# Design review: a minibinder for an XRE family transcriptional regulator

Target sequence: MGEAMSDGKMVPPPEQVKATREAIQIVLGLKITAAQDWCAAALHTSRRSFQQWETGDRSMHPAFFELLKIKVALIEHT

Starting binder sequence: NRLSRREREARQVLSFFAVYFENMGDPEFDEAAADIRAYLRGEPLSPAARRRIIRALRRLLRIYRELEEVGAPEDPDENAAIQRRIRQALAILQ

Backbone model:
Amino acid sequence: MGEAMSDGKMVPPPEQVKATREAIQIVLGLKITAAQDWCAAALHTSRRSFQQWETGDRSMHPAFFELLKIKVALIEHT
Amino acid sequence: NRLSRREREARQVLSFFAVYFENMGDPEFDEAAADIRAYLRGEPLSPAARRRIIRALRRLLRIYRELEEVGAPEDPDENAAIQRRIRQALAILQ
Repeated sequence: MGEAMSDGKMVPPPEQVKATREAIQIVLGLKITAAQDWCAAALHTSRRSFQQWETGDRSMHPAFFELLKIKVALIEHT
Repeated sequence: NRLSRREREARQVLSFFAVYFENMGDPEFDEAAADIRAYLRGEPLSPAARRRIIRALRRLLRIYRELEEVGAPEDPDENAAIQRRIRQALAILQ
């Protein structure tokens, strides 16, 4: 499956979204849905939207993913 | 039938954000995009539709401001340009 583009930037593949959620899940010791809630809150969106991005039912805009990665990295390094 | 300068400016800015919102992958942005598309097709912009578009723009602004504040955005010039464009849209709608 080819990479999708939005605003000239790569749309994150669902597996990368899932891997990022798993990273914060491990760091914070959260169950899956709690980790999805954490990610959704960090991005000012709903758990449903985040779950759809994680499964690939909808594409996650690159700006959302950029922000998520930064916020997860901040937690990983504190 | 010619549109006023103000109306043409509003249509150009809103058209840009209809496309942007459709690419966000989020129901609130989908709804705001549909409101914009209805306006561009000739429907009046109802107060409820206006409020939904403003809310979507404020959410988008928050994302880009946070990228700027909590980390170095990958493309700072792009980030600044999008923030300016969002503020332009808000000024038109408010």

The target is an XRE family transcriptional regulator from Pseudomonadota, possibly a single domain of it, and the binder has 94 residues. The site combines a largely nonpolar helical face (Ala63, Phe64, Leu67, Ile70, Leu74, with Glu66 and Lys71 alongside) and a more polar stretch running from His44 through Trp53 to Arg58 and His61.

Every structure and outcome here comes from a prediction model, and none from an assay. Each trial edits the incumbent, the best design so far, and is judged against it. Edits always name binder residues.

## 1. Met24Leu, Asp30Asn and Glu74Gln

Binder Met24 rests against target His61 and Phe64, Asp30 forms a salt bridge with target Arg58, and Glu74 makes a backbone hydrogen bond to target Glu66. As a result of the three edits, much of the predicted affinity is lost.

The model cannot place this binder reliably. Reshaping a nonpolar contact and removing a salt bridge could both hurt, but their effects cannot be separated.

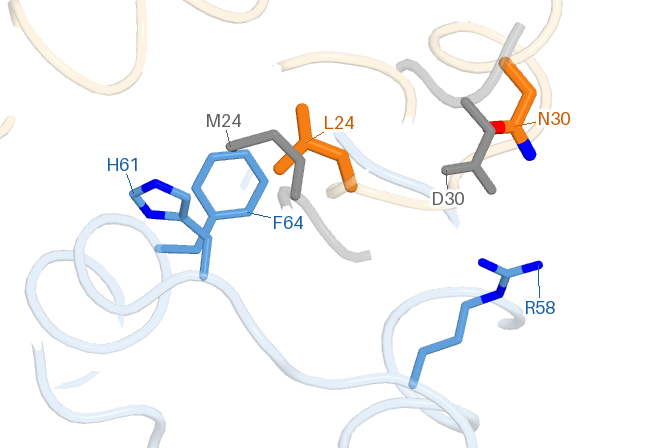
Met24Leu and Asp30Asn near target Arg58, His61 and Phe64, with old side chains gray, new ones orange and target residues blue. These views use one predicted model apiece and draw its polar contacts as dashes; some don't hold up in repeat predictions, and the text doesn't count them.

## 2. Arg62Ile

Arg62, on the binder's third helix, lies against target His44 and hydrogen bonds to it. From what the model says, Arg62Ile likely enhances binding, and it joins the incumbent.

Isoleucine gives up the hydrogen bond but keeps the packing. A compact nonpolar side chain may cover the histidine ring at less cost than a flexible, charged one.

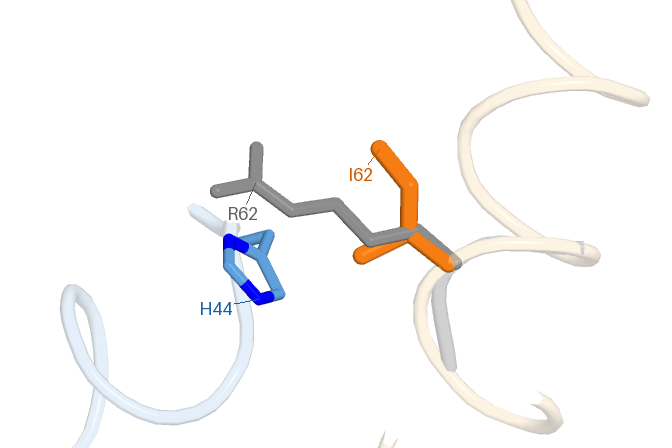
Arg62Ile beside target His44.

## 3. Glu66Lys

Binder Glu66, also on the third helix, hydrogen bonds to target His44, touches target Leu67 and forms a salt bridge with target Lys71. The Glu66Lys mutant looks like a large step backward in predicted binding.

No dependable complex emerges. Reversing the charge probably turns attraction to Lys71 into repulsion and disrupts the bond to His44.

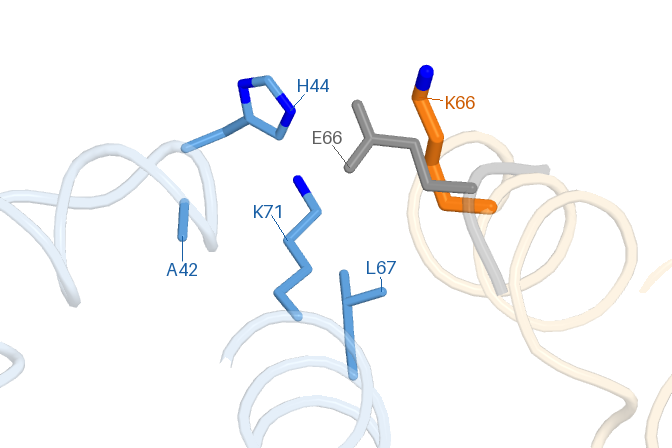
Glu66Lys among target Ala42, His44, Leu67 and Lys71.

## 4. Asn23Glu

Asn23, on the binder's first helix, only grazes target Ser6 and His61. Asn23Glu, when placed in the incumbent, leaves predicted binding about where it was and is not kept.

The glutamate gains a hydrogen bond to Ser6. At the edge of the interface, such a bond may be worth little more than the bonds to water it replaces.

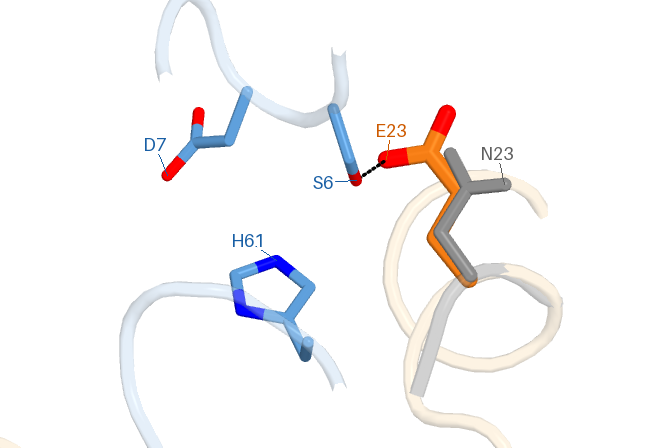
Asn23Glu near target Ser6, Asp7 and His61.

## 5. Gly25Ser

Gly25 sits in the loop after the binder's first helix, where its backbone hydrogen bonds to target Trp53. Relative to the incumbent, Gly25Ser is predicted to bind worse.

Serine keeps that bond, touches Trp53 and Arg58, and hydrogen bonds to the backbone of target Ser59. The added contacts do not explain the decline. The loop may need a backbone shape that glycine adopts most easily.

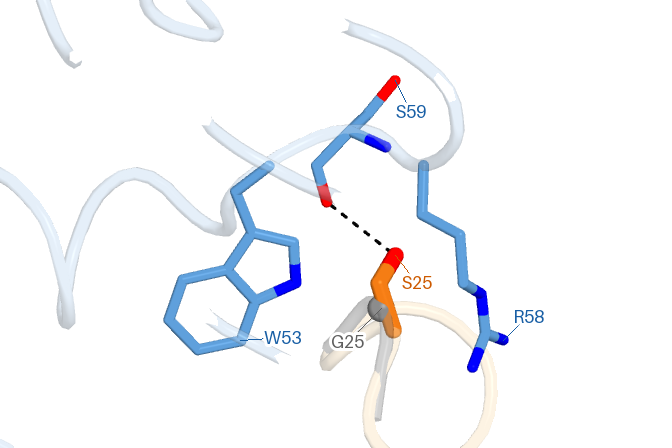
Gly25Ser with target Trp53, Arg58 and Ser59.

## 6. Asp26Glu

Asp26, in the same binder loop, hydrogen bonds to target Thr45 and Ser49. The Asp26Glu variant probably binds about as strongly in the model, and the incumbent stands.

Glutamate keeps the Thr45 bond and trades Ser49 for contact with target Trp53. A slightly longer reach seems tolerable while the carboxylate remains.

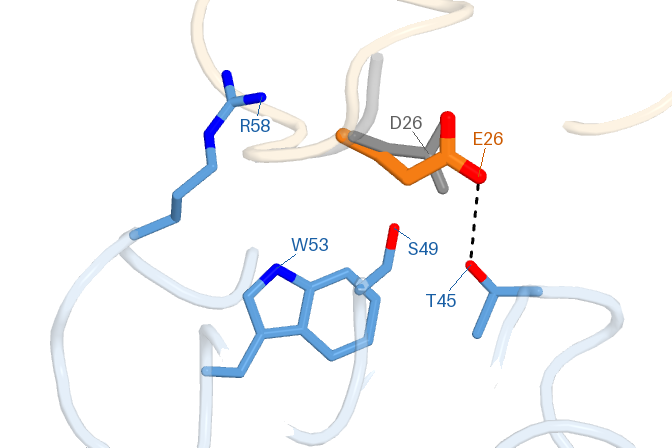
Asp26Glu among target Thr45, Ser49, Trp53 and Arg58.

## 7. Asp26Trp

Here a large aromatic ring replaces the binder aspartate that bonds to target Thr45 and Ser49. As a result of Asp26Trp, predicted affinity drops sharply.

The model finds no convincing binding mode. Tryptophan cannot accept hydrogen bonds as either acid does, and it probably crowds this polar spot.

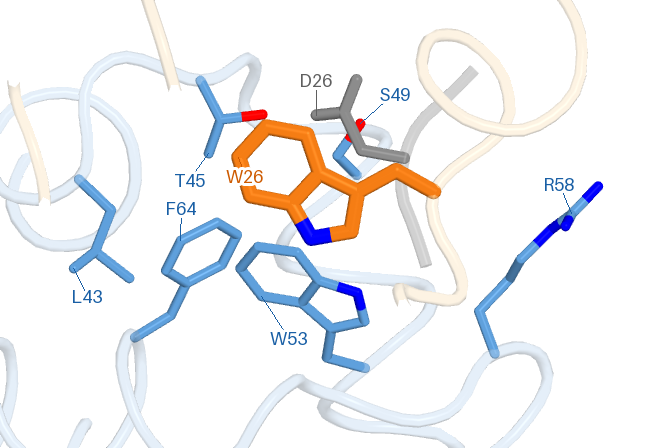
Asp26Trp with target Leu43, Thr45, Ser49, Trp53, Arg58 and Phe64.

## 8. Ile63Met

Ile63, on the binder's third helix, nestles against target Ala63 and Phe64. From what the model says, Ile63Met likely diminishes binding a great deal.

Methionine reaches the same residues, so the contacts do not account for the loss. Isoleucine's stiffer, branched shape may simply fit this surface better.

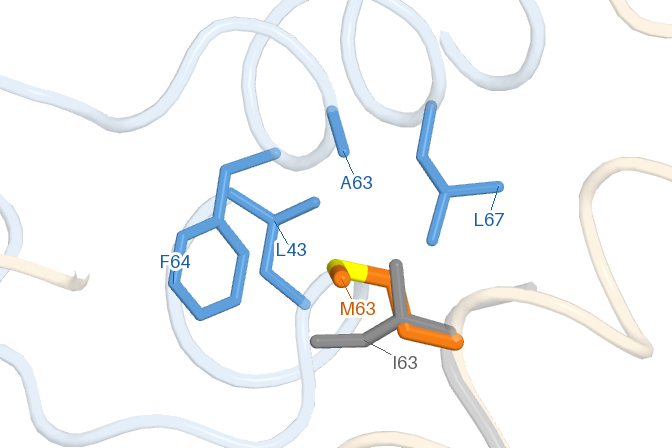
Ile63Met against target Leu43, Ala63, Phe64 and Leu67.

## 9. Met24Gln, Asp26Lys and Pro73Arg

Binder Met24 contacts target His61 and Phe64, Asp26 bonds to target Thr45 and Ser49, and Pro73 brushes target Glu66. This triple mutant looks like a major step backward in the prediction.

Its position on the target is uncertain. Losing the acid at position 26 is a plausible cause, given the earlier trials there, but so is putting a polar glutamine against Phe64. Neither edit is isolated.

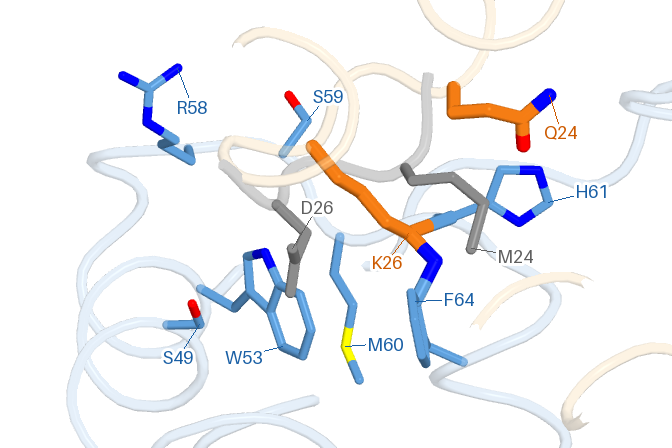
Asp26Lys and Met24Gln near target Ser49, Trp53, Arg58, His61 and Phe64.

## 10. Val70Leu

Val70, on the binder's third helix, only just reaches target Leu67, Ile70 and Leu74. Val70Leu, when placed in the incumbent, favorably shifts predicted binding and is carried forward with Arg62Ile.

Leucine settles against target Lys71 and Leu74. Its extra length probably closes a gap that valine leaves, burying more nonpolar surface.

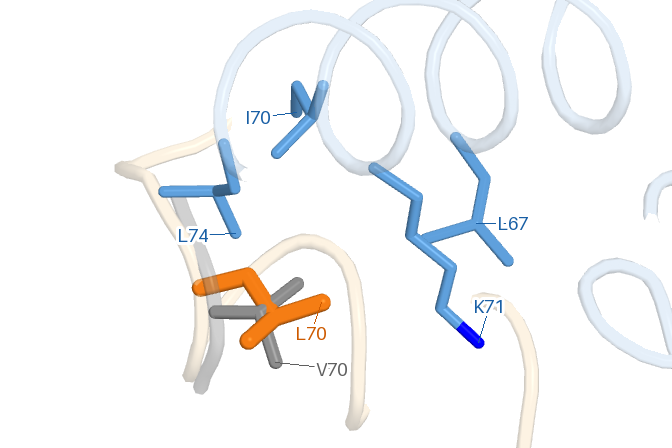
Val70Leu facing target Leu67, Ile70, Lys71 and Leu74.

## 11. Phe29Leu

Phe29, on the binder's second helix, makes only glancing contact with target Phe64. Relative to the incumbent, Phe29Leu is expected to bind worse.

Leucine has no stable target contact, and neighboring interactions rearrange: binder Asp26, for example, loses its bond to target Ser49. The phenyl ring may support the nearby loop from within the binder.

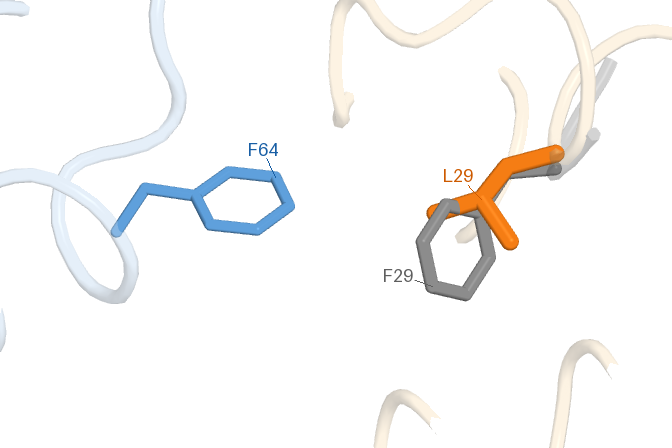
Phe29Leu near target Phe64.

## 12. Pro73Phe

Pro73, in the loop after the binder's third helix, skims target Glu66. The Pro73Phe variant is predicted to bind about as strongly and is set aside.

The ring merely brushes target Lys9, while nearby contacts shuffle and binder Glu74 loses its backbone bond to target Glu66. Added bulk seems to achieve little without a surface to cover.

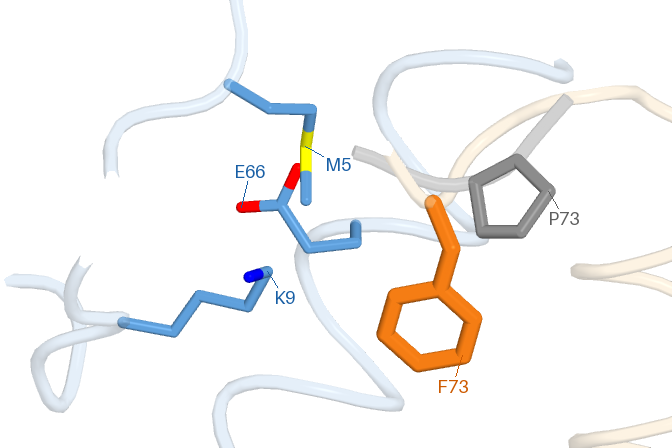
Pro73Phe near target Met5, Lys9 and Glu66.

## 13. Tyr20Leu, Glu66Arg and Leu70Ala

Binder Tyr20 leans on target Asp7 and His61, Glu66 engages target His44, Leu67 and Lys71, and Leu70 meets target Lys71 and Leu74. As a result of these edits, predicted affinity falls steeply.

The model settles on no trustworthy arrangement. Arginine repeats the charge reversal of trial 3, and alanine removes the reach added in trial 10. Both are suspects, though the blame cannot be divided.

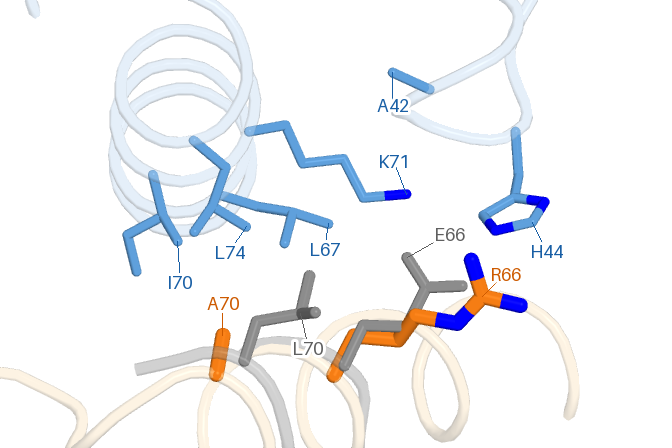
Glu66Arg and Leu70Ala opposite target His44, Leu67, Ile70, Lys71 and Leu74.

## 14. Gly25Asp

This edit puts an acid in place of the binder glycine whose backbone bonds to target Trp53. From what the model says, Gly25Asp likely diminishes binding severely.

The Trp53 bond survives, and aspartate adds a salt bridge to target Arg58 and a bond to the target Ser59 backbone. As with serine, attractive contacts accompany a worse result, suggesting that a side chain here strains the loop.

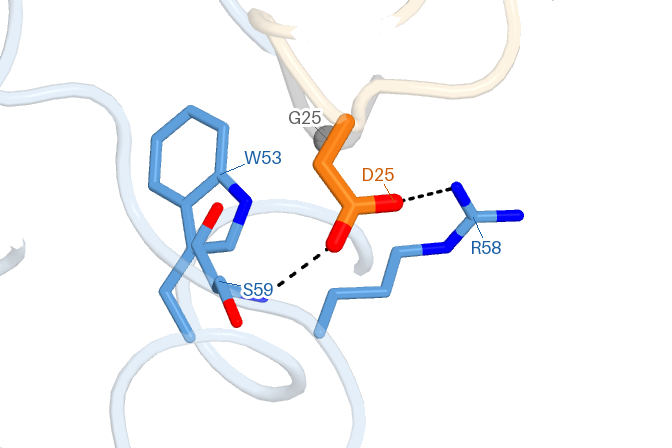
Gly25Asp with target Trp53, Arg58 and Ser59.

## 15. Tyr20Glu, Pro27Asp and Leu67Ile

Binder Tyr20 touches target Asp7 and His61, Pro27 lies at the fringe of target Ser49 and Arg58, and Leu67 meets target Glu66 and Leu67. The triple mutant looks like an improvement in predicted binding, and all three edits enter the incumbent.

Asp27 forms salt bridges with target Arg48 and Arg58. Ile67 keeps the leucine's contacts and adds target Ala63 and Ile70, while Glu20 retains only slight contact with His61. Binder Glu74 also pairs with target Lys69. Better charge matching and broader packing may both contribute, but no edit can be credited alone.

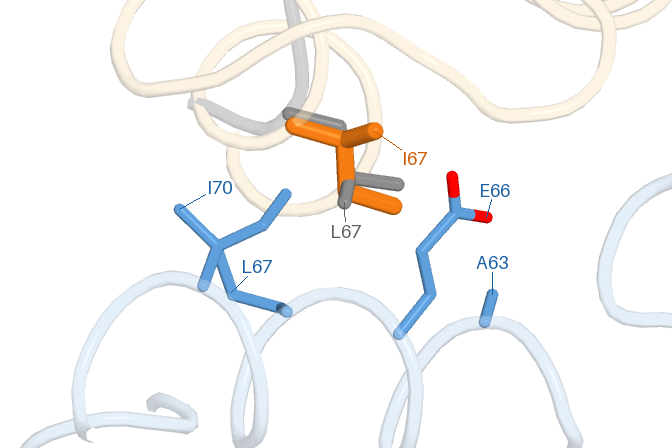
Leu67Ile against target Ala63, Glu66, Leu67 and Ile70.

## 16. Asp30Ser, Glu74Trp and Asp75Pro

Binder Asp30 pairs with target Arg58. Glu74 contacts target Asp7, Gly8 and Lys69 and sits near the like charge of target Glu66, while Asp75 has no lasting partner. These edits, when placed in the incumbent, leave predicted binding roughly unchanged and are not adopted.

Ser30 hydrogen bonds to Arg58, Trp74 spreads over target Lys9, Pro62, Ala63 and Glu66, and Pro75 stays out of contact. New packing may offset the lost salt bridges.

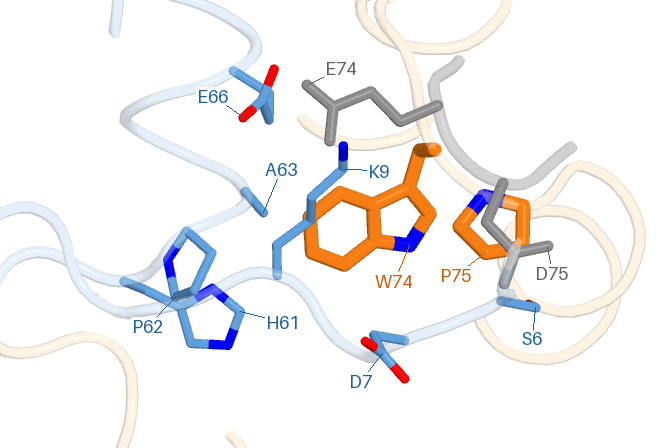
Glu74Trp and Asp75Pro near target Asp7, Lys9, Pro62, Ala63 and Glu66.

## 17. Tyr64Ala, Glu66Trp and Ile67Phe

On the binder's third helix, Tyr64 covers target Ala63, Glu66 engages target His44, Leu67 and Lys71, and Ile67 spans target Ala63, Glu66, Leu67 and Ile70. Relative to the incumbent, this variant is predicted to bind far worse.

Trp66 still bonds to His44 but cannot form the Lys71 salt bridge. Ala64 leaves Ala63, and Phe67 extends to target Met5. The binder shifts, pulling its Ile63 off target Ala63 and Leu67. The larger rings may wedge the helix out of place, though no single cause is isolated.

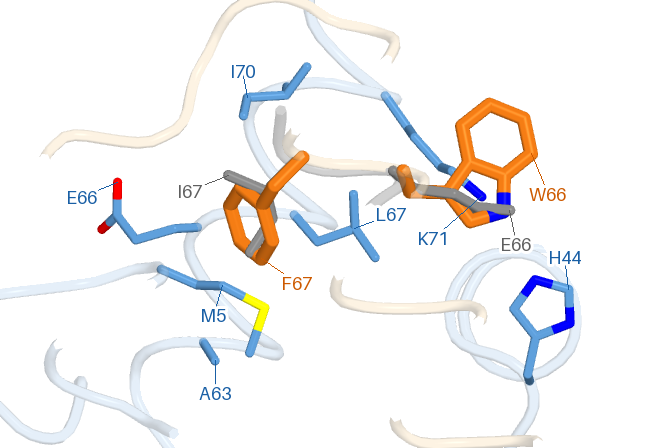
Ile67Phe and Glu66Trp with target Met5, His44, Ala63, Leu67, Ile70 and Lys71.

## What the predictions favor

The best design carries Tyr20Glu, Pro27Asp, Arg62Ile, Leu67Ile and Val70Leu. It is predicted to bind far better than the starting design, with a confidently modelled interface.

Final binder sequence: NRLSRREREARQVLSFFAVEFENMGDDEFDEAAADIRAYLRGEPLSPAARRRIIRALRRLLIIYREIEELGAPEDPDENAAIQRRIRQALAILQ

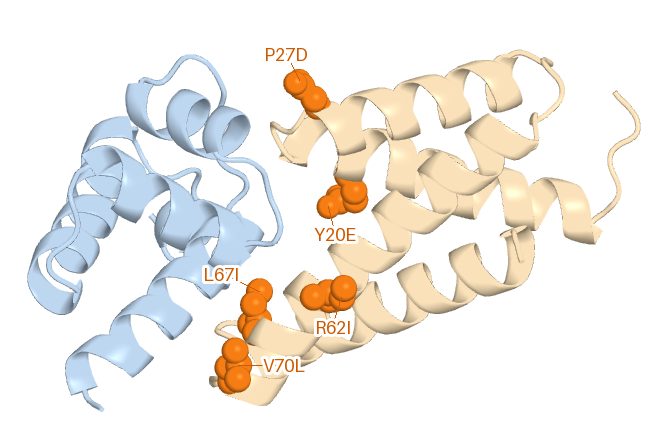
The final complex, with the target pale blue, the binder pale orange and side chains that differ from the start as orange spheres.

The predictions favor well-fitted aliphatic side chains along the binder's third helix: Ile62 against target His44, Ile63 against target Ala63, Phe64 and Leu67, and Leu70 reaching target Lys71. Among them, binder position 66 favors glutamate, linking target His44 and Lys71. Binder Ile67 extends the nonpolar contact, although its evidence comes from a combined edit.

Toward the target's polar stretch, the predictions favor glycine at binder position 25, an acid at 26 for target Thr45, and Phe29 nearby. Asp27 complements target Arg48 and Arg58, again as part of a combination. Binder Met24 and Tyr64 remain in the interface but are never tested alone, while positions 23 and 73 tolerate the single edits tried.

The changes to avoid are a side chain at binder position 25, tryptophan at 26, leucine at 29, methionine at 63 and a positive charge at 66. On this target, an extra contact appears to help only when it leaves the loop's shape and the helix's fit intact.